# Reworking a nanobody against ATP synthase subunit s

The target was mitochondrial ATP synthase subunit s from Entelegynae, a group of spiders, and the binder was a 116-residue nanobody. All structures and binding effects described here came from a predictive model, not from experiments. Residues are numbered sequentially along each chain, without an antibody numbering scheme.

Target sequence: MLQYLNKCFISKTISSKRTFYQWLNTVFNKVDEQRIKDVGPDRAAAEWLLRCGASVKWKNKDKWVSDYNMLHMEFLPKNVIEEIDASDSCIMNVGFPYLKGLKHLKIIKLHKCSYIEDTCLSMLLAVKDSLQHLEIVSCGNVTDKGILSLARLTNLKLLYLYDLPEVTDREHCLLVLQNNLPKCKLSFPVIPEA

Starting nanobody: EVKLVESGGGLVQPGGSLRLSCAASGSISSLVIMGWYRQTPGKQRDLVADIRRDGTTNYGDSVKGRFTISRDNTKNTVYLQMNSLKPEDTAVYYCYGMTKYVDEYWGQGTQVTVSS

Backbone model:
């Protein structure tokens, strides 16, 4: 059995160490189309999410599933993913095609996700029909472009954005999002100055 | 089902202060946002302030610096401290809650009147 990370490493150091971690992270995120066919989209996505340090919650269940090694003991064929907590996880764009078949996914939290960037946000369109609540907090590689791509998620009802240092024109992002998502409770507070 | 009960409204002179309270009961484990909206006759409800379970706050522009929202997680109660009140703050103030599944709940409202 593969050894899995409880928490993704964030590299802000030497570029050679960053290259190694990026390669390792790509391996953990790689989409396995045969596995999706074998176990269905919800089980395959759960395996991806848990091995990358995220957690999932099944529809109509109160328990969070966080331990990859316990997934086979707790998964039932009718289980479908309703919530993803990807906080501190190492999910990245390479793995986002796993979302394609998740028809019941309502909530995604992306807090302190160092590998999340603009293309990840645009790929959330794959769950447009079910996604209602999205949080993006302290994701250092997200820019205005990624935030603006969220305007296409027309079923979104709750959007929380905070501590996004590479978003430079917050007011423009808010205007576009408010115009395209008029029924969404949008929050993007500024960080208070001293 | 979530029930929101407000208290603390009333009449106050310009420059004065009031503290509103809102207690939540029922199926409160899923509440991610609590806060306050206000409504004057003939207008829509405007956000006054909200606070997330983690303590992050958001304020309407007209109340920034004068109002402070806080939350007591042990009592499931949110407070709105309103300082330096102006006649334009006169409104019905509604407690508001939203669950992580985006269900919205409203209190009955409490009147705040700022008048000399």

The starting design sat mainly across the target's strands. Binder residues I33 in CDR1, Y96 and M98 in CDR3, and Y37 in the framework gathered around target K185, which also formed a salt bridge with D50 of CDR2. Further along CDR2, R52 paired with target E135 and lay against Y160, to which binder T56 hydrogen-bonded.

The tip of CDR3 covered a neighbouring patch. Binder K100 and Y101 engaged target E83 and I107, while V102 rested on the loop residues Q132 and K157. This design served as the first running best.

## 1. M98F and V102L

Together, the CDR3 swaps M98F and V102L were predicted to weaken binding greatly. Binder M98 had lain against target L158 and K185, and V102 against Q132 and K157, but the mutant could not be placed reliably on the target. Both swaps kept the hydrophobic character while adding bulk, so crowding was a possible cause, though neither could be singled out.

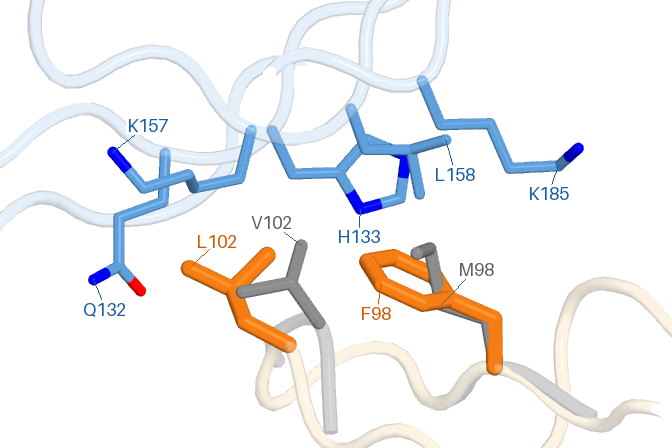
V102L and M98F overlaid on the earlier pose near target Q132, K157, L158 and K185, with old side chains gray, new ones orange and target residues blue. Each close-up shows one of several predicted models, with close polar atoms joined by dashes; only those that persist from model to model count as bonds in the text.

## 2. K100R and V102W

With K100R and V102W, also in CDR3, predicted affinity fell steeply. Binder K100 had formed a salt bridge with target E83, leaned on I107 and made a backbone hydrogen bond to H133. The mutant had no dependable pose to compare with this. Arginine preserved the charge, whereas tryptophan was far larger than the valine beside target Q132 and K157, making V102W the likelier, though unproven, cause.

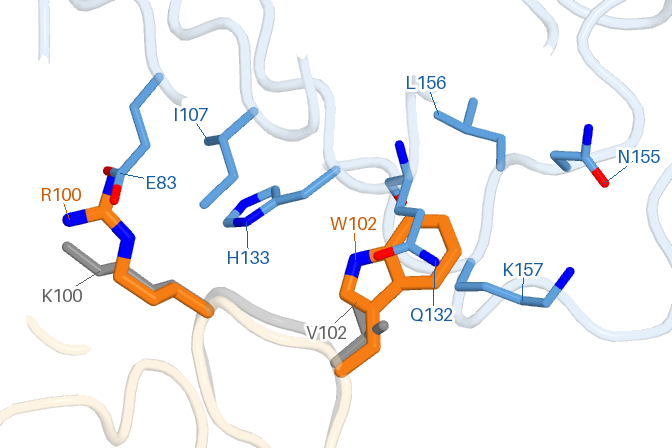
K100R and V102W overlaid on the earlier pose, with target E83, I107, Q132, H133 and K157.

## 3. R52S, T56I and Y101Q

The mutant combining R52S and T56I in CDR2 with Y101Q in CDR3 was expected to be a much weaker binder. Its placement was uncertain, so only the old contacts offered clues. The swaps removed the arginine that reached target E135, the hydroxyl that bonded to Y160, and the ring that covered E82, E83 and I107. Their separate effects could not be untangled.

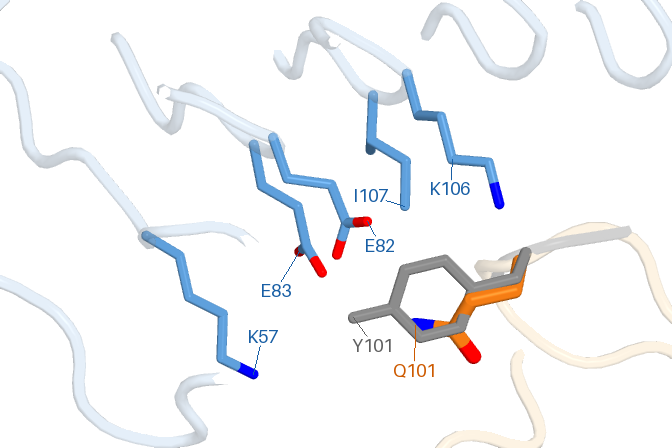
Y101Q beside target K57, E82, E83, K106 and I107.

## 4. I33Y

Predicted affinity was essentially unchanged by I33Y in CDR1. The tyrosine kept the isoleucine's contact with target K185 and also reached L158, while binder V102 slipped off target Q132. There was evidently room for a ring, but the gain and loss may have cancelled. The starting design remained the running best.

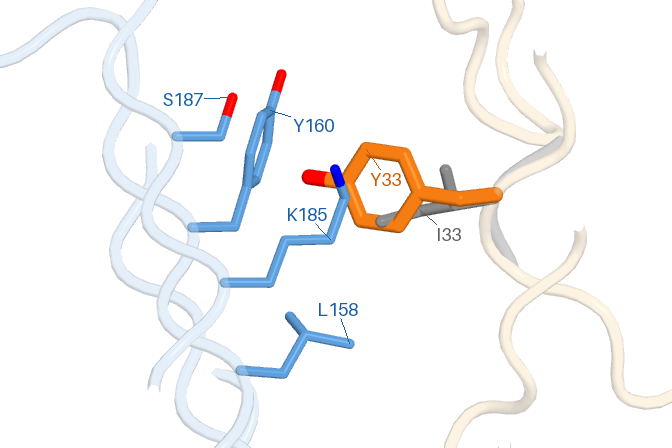
I33Y with target L158, Y160, K185 and S187.

## 5. R52L and Y101H

Pairing R52L with Y101H was predicted to diminish binding sharply. No convincing bound arrangement emerged. Leucine could not supply the polar tip that binder R52 had offered target E135, and histidine had less reach than the tyrosine that had hydrogen-bonded to E83. Either swap, or both, could have been responsible.

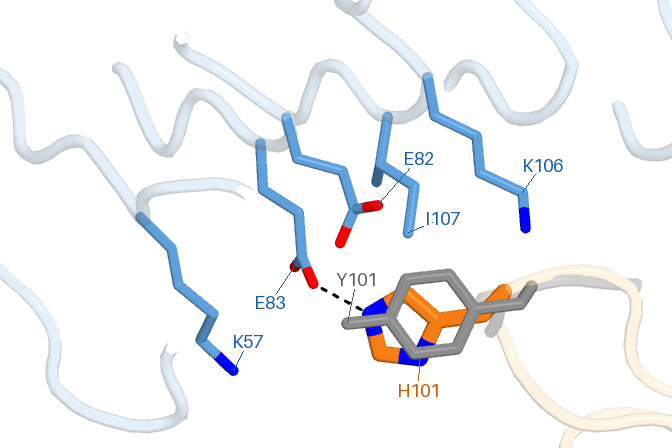
Y101H near target E82, E83 and I107.

## 6. R52A

R52A alone produced a large decrease in predicted affinity. Where the arginine had paired with target E135 and lain along Y160, alanine made no consistent contact. This suggested that binder position 52 needed a side chain long enough to reach those residues, which could also have contributed to the results of mutants 3 and 5.

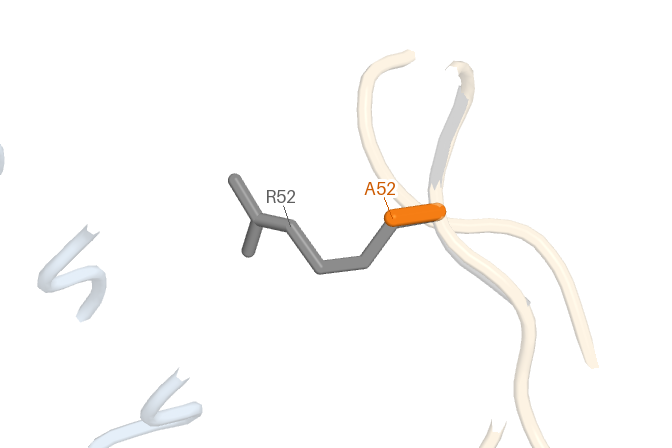
R52A, with the old binder overlaid on the new pose and no target residue near enough to draw.

## 7. I33L

The CDR1 swap I33L was predicted to strengthen binding. Leucine touched target K185 just as isoleucine had, and binder D50 actually lost its salt bridge to that lysine, so the contacts did not explain the gain. Moving the branch one carbon outward may simply have given a more comfortable fit. This mutant became the running best.

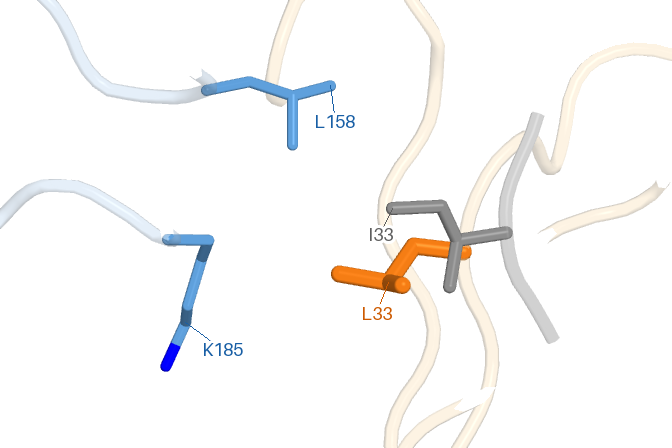
I33L next to target L158 and K185.

## 8. N58W

Predicted affinity dropped heavily with N58W in CDR2. The asparagine had only grazed target L186, and the tryptophan found no lasting contact of its own. Little direct interaction was there to lose, which left the cause unclear, although a large ring at this edge may have disturbed the binder's seating.

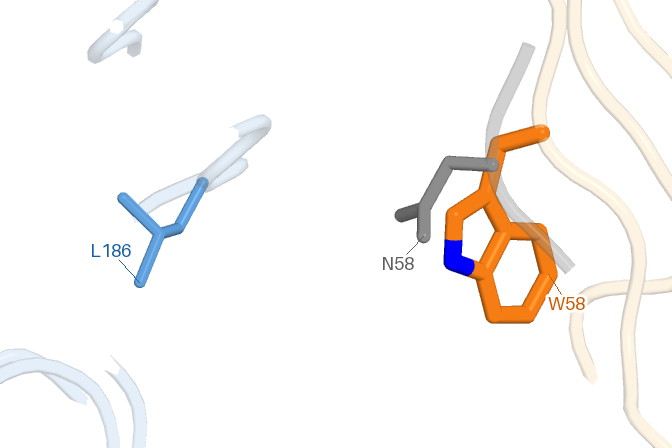
N58W beside target L186.

## 9. R52Y and Y96D

When R52Y in CDR2 was combined with Y96D in CDR3, predicted affinity increased. Binder Y52 gave up the arginine's salt bridge but hydrogen-bonded to target H133 and E135, with its ring against E135 and Y160. Binder D96 turned a packing contact with target K185 into a salt bridge.

The rest of CDR2 adjusted as well. D50 gained a hydrogen bond to target S187, and D54 bonded to and settled against Y160, where T56 lost its packing. Both swaps made chemical sense, but this mutant could not divide the credit. They were carried forward together in the running best.

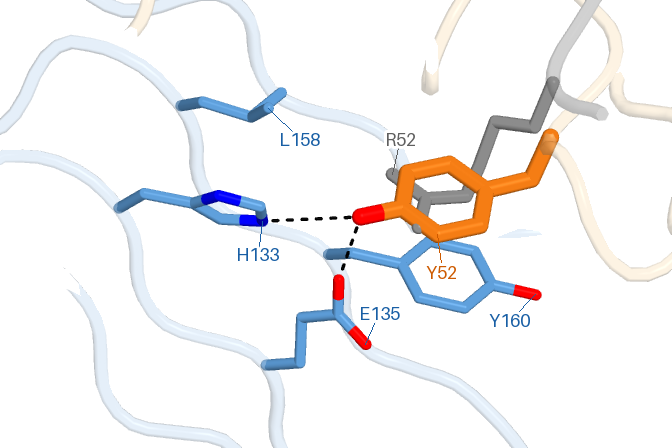
R52Y among target H133, E135, L158 and Y160.

## 10. D96Y

The reversion D96Y was predicted to weaken binding severely. The restored tyrosine had no stable contact, and target K185 lost its salt bridges to binder positions 96 and 104. Binder D50 switched from target S187 back to K185, and N58 came away from P189. This isolated the value of the aspartate, at least alongside Y52: it probably held the lysine in a way that suited the surrounding contacts. D96 stayed.

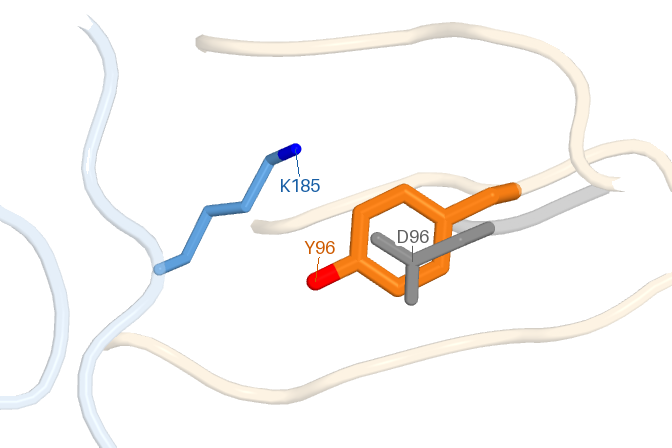
D96Y next to target K185.

## 11. T56L

T56L, in CDR2, gave a mutant expected to be a far weaker binder. In the running best, the threonine hydrogen-bonded to target Y160 and touched Y162 and P189. Leucine lay against Y160 and Y162 but missed P189.

The disturbance spread: binder Y52 lost its hydrogen bonds to target H133 and E135, and D50 its bond to S187, although E104 drew closer against K185. Leucine's shape may have shifted the loop, at greater cost than the missing hydroxyl.

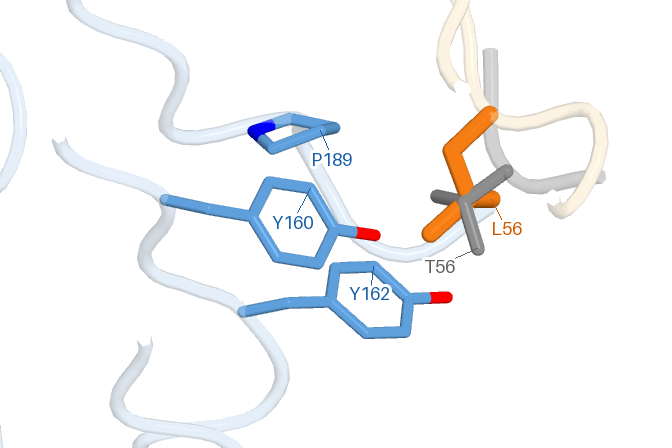
T56L with target Y160, Y162 and P189.

## 12. D50W, D54I and T57Y

Predicted affinity fell a long way with the CDR2 swaps D50W, D54I and T57Y. Binder W50 pressed against target K185 and L186 in place of the hydrogen bond to S187. I54 still touched Y160 but could not hydrogen-bond to it, and position 57 stayed marginal to P189. Binder Y52 picked up target L158, while N58 lost P189. Trading polar contacts for hydrophobic bulk was a plausible cause, though no single swap could be blamed.

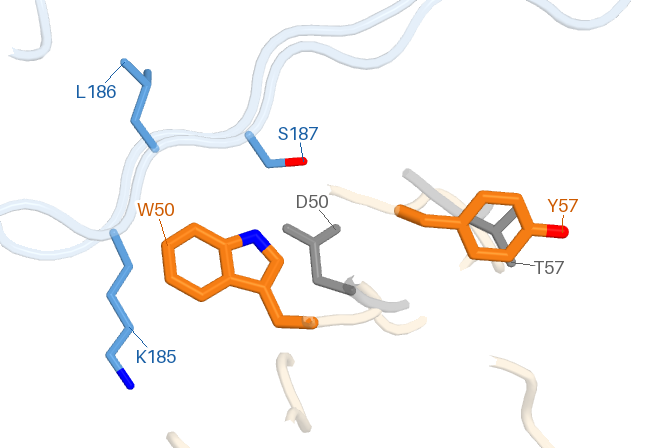
D50W and T57Y, with target K185, L186 and S187.

## 13. R53E, T56I and K100R

The combination of R53E, T56I and K100R was predicted to boost binding. Binder I56 gave up the hydrogen bond to target Y160 but, unlike leucine, kept both Y162 and P189, perhaps because it branches at the beta carbon as threonine does. R100 retained the salt bridge to target E83, the contact with I107 and the backbone bond to H133, and remained near the like-charged K57.

Binder R53 had made no sustained contact, and E53 sat near target E135, a potentially repulsive pairing. The contacts therefore gave no clear reason for the gain. All three swaps entered the running best, showing that T56I and K100R could be accommodated despite the results of mutants 2 and 3.

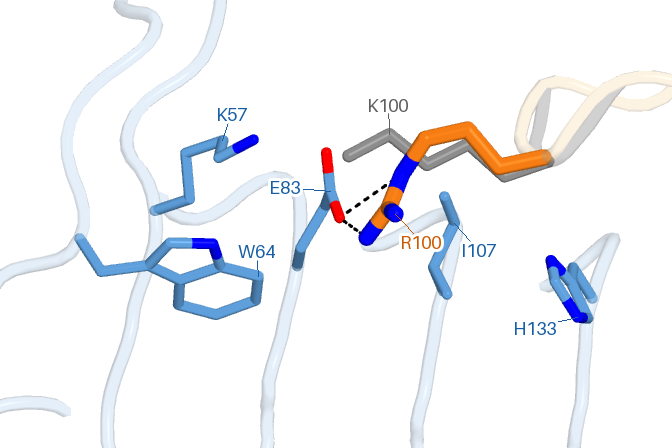
K100R among target K57, W64, E83, I107 and H133.

## 14. D50Y

D50Y was predicted to diminish binding substantially. The tyrosine hydrogen-bonded to the backbone of target L186, whereas the aspartate had bonded to S187. Binder Y52 then lost its hold on target H133 and E135 and leaned on S187 instead. A ring at position 50 seemed to displace its neighbour, and the tryptophan in mutant 12 was also consistent with a dislike of bulk here.

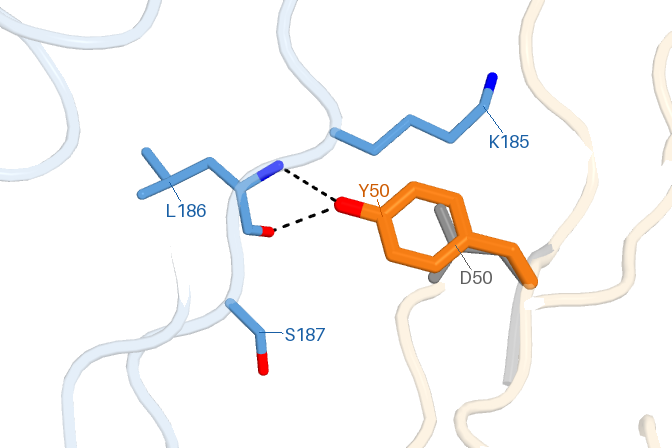
D50Y near target K185, L186 and S187, with the old binder overlaid on the new pose.

## 15. Y52V and I56V

With Y52V and I56V, predicted affinity decreased. Binder V56 preserved the contacts with target Y162 and P189, but V52 kept only Y160 and lost H133 and E135. Binder V32 moved against target H133 and L158, and E53 drew away from E135, without making up the difference. Losing the tyrosine's hydrogen bonds was the more likely cause, although the swaps were not separated.

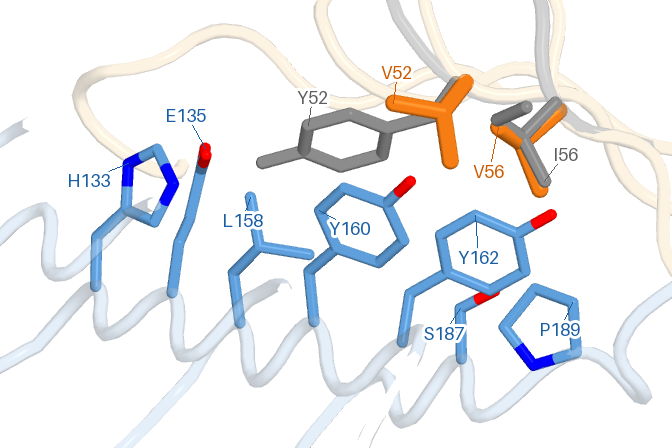
Y52V and I56V with target H133, E135, Y160, Y162 and P189.

## 16. L33V and T57S

The mutant carrying L33V and T57S was expected to be a weaker binder. In the running best, L33 reached both target L158 and K185, while the shorter valine reached only K185. Serine at 57 remained as peripheral to P189 as threonine had been. Binder Y52 again lost H133 and E135, hinting that L33 helped support its position, though a contribution from T57S could not be excluded.

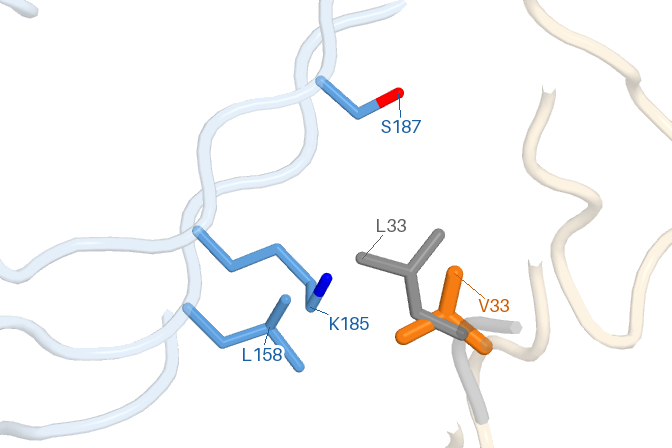
L33V beside target L158, K185 and S187.

## 17. Y101W

Y101W in CDR3 left predicted affinity about level. Tryptophan covered target E82, E83 and I107 as tyrosine had and extended to K106, but lacked the hydrogen bond to E83. The added surface may have offset that loss. The running best kept Y101.

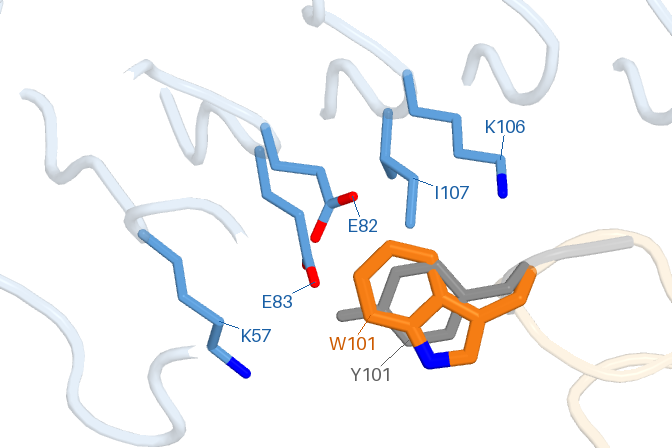
Y101W against target E82, E83, K106 and I107.

## The final design and what the target wanted

The best design overall was mutant 13, carrying I33L, R52Y, R53E, T56I, Y96D and K100R. Its interface was modelled with confidence, and it was expected to be a much stronger binder than the starting nanobody.

Final nanobody: EVKLVESGGGLVQPGGSLRLSCAASGSISSLVLMGWYRQTPGKQRDLVADIYEDGITNYGDSVKGRFTISRDNTKNTVYLQMNSLKPEDTAVYYCDGMTRYVDEYWGQGTQVTVSS

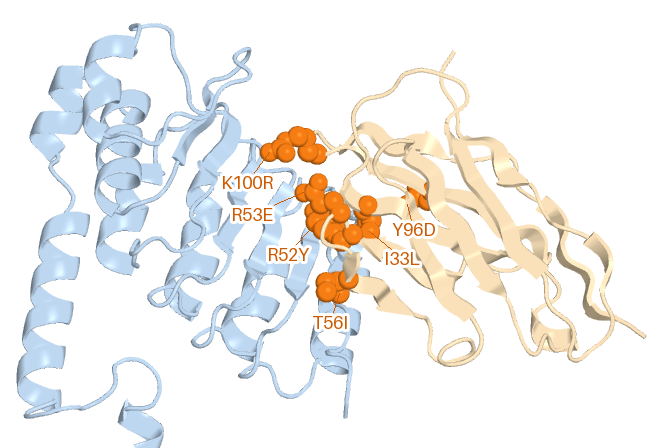
The final complex, with the target pale blue, the binder pale orange and side chains that differ from the start as orange spheres.

The predictions favored surrounding target K185 with complementary chemistry: binder D96 and E104 for its charge, Y37 for a hydrogen bond, and L33 and M98 against its aliphatic stem and nearby L158. Aspartate at 96 and leucine at 33 had the most direct support.

In CDR2, they favored a long, polar-tipped residue at 52, with tyrosine spanning target H133, E135 and Y160 in the best design. Around it sat compact hydrogen-bonding residues, D50 for target S187 and D54 for Y160, and a beta-branched residue at 56 against Y162 and P189. At the CDR3 tip, the favored designs kept a positive charge at 100 for target E83, a large aromatic at 101 over E82 and I107, and valine at 102.

The predictions argued against bulky rings at binder positions 50 and 58, leucine at 56, tyrosine at 96 alongside Y52, and short side chains at 52. Enlarging 98 or 102 also looked risky, though this was tried only in combinations. Several mutants with lower predicted affinity had pulled Y52 away from target H133 and E135, so a new contact seemed worth having only if it left that arrangement intact.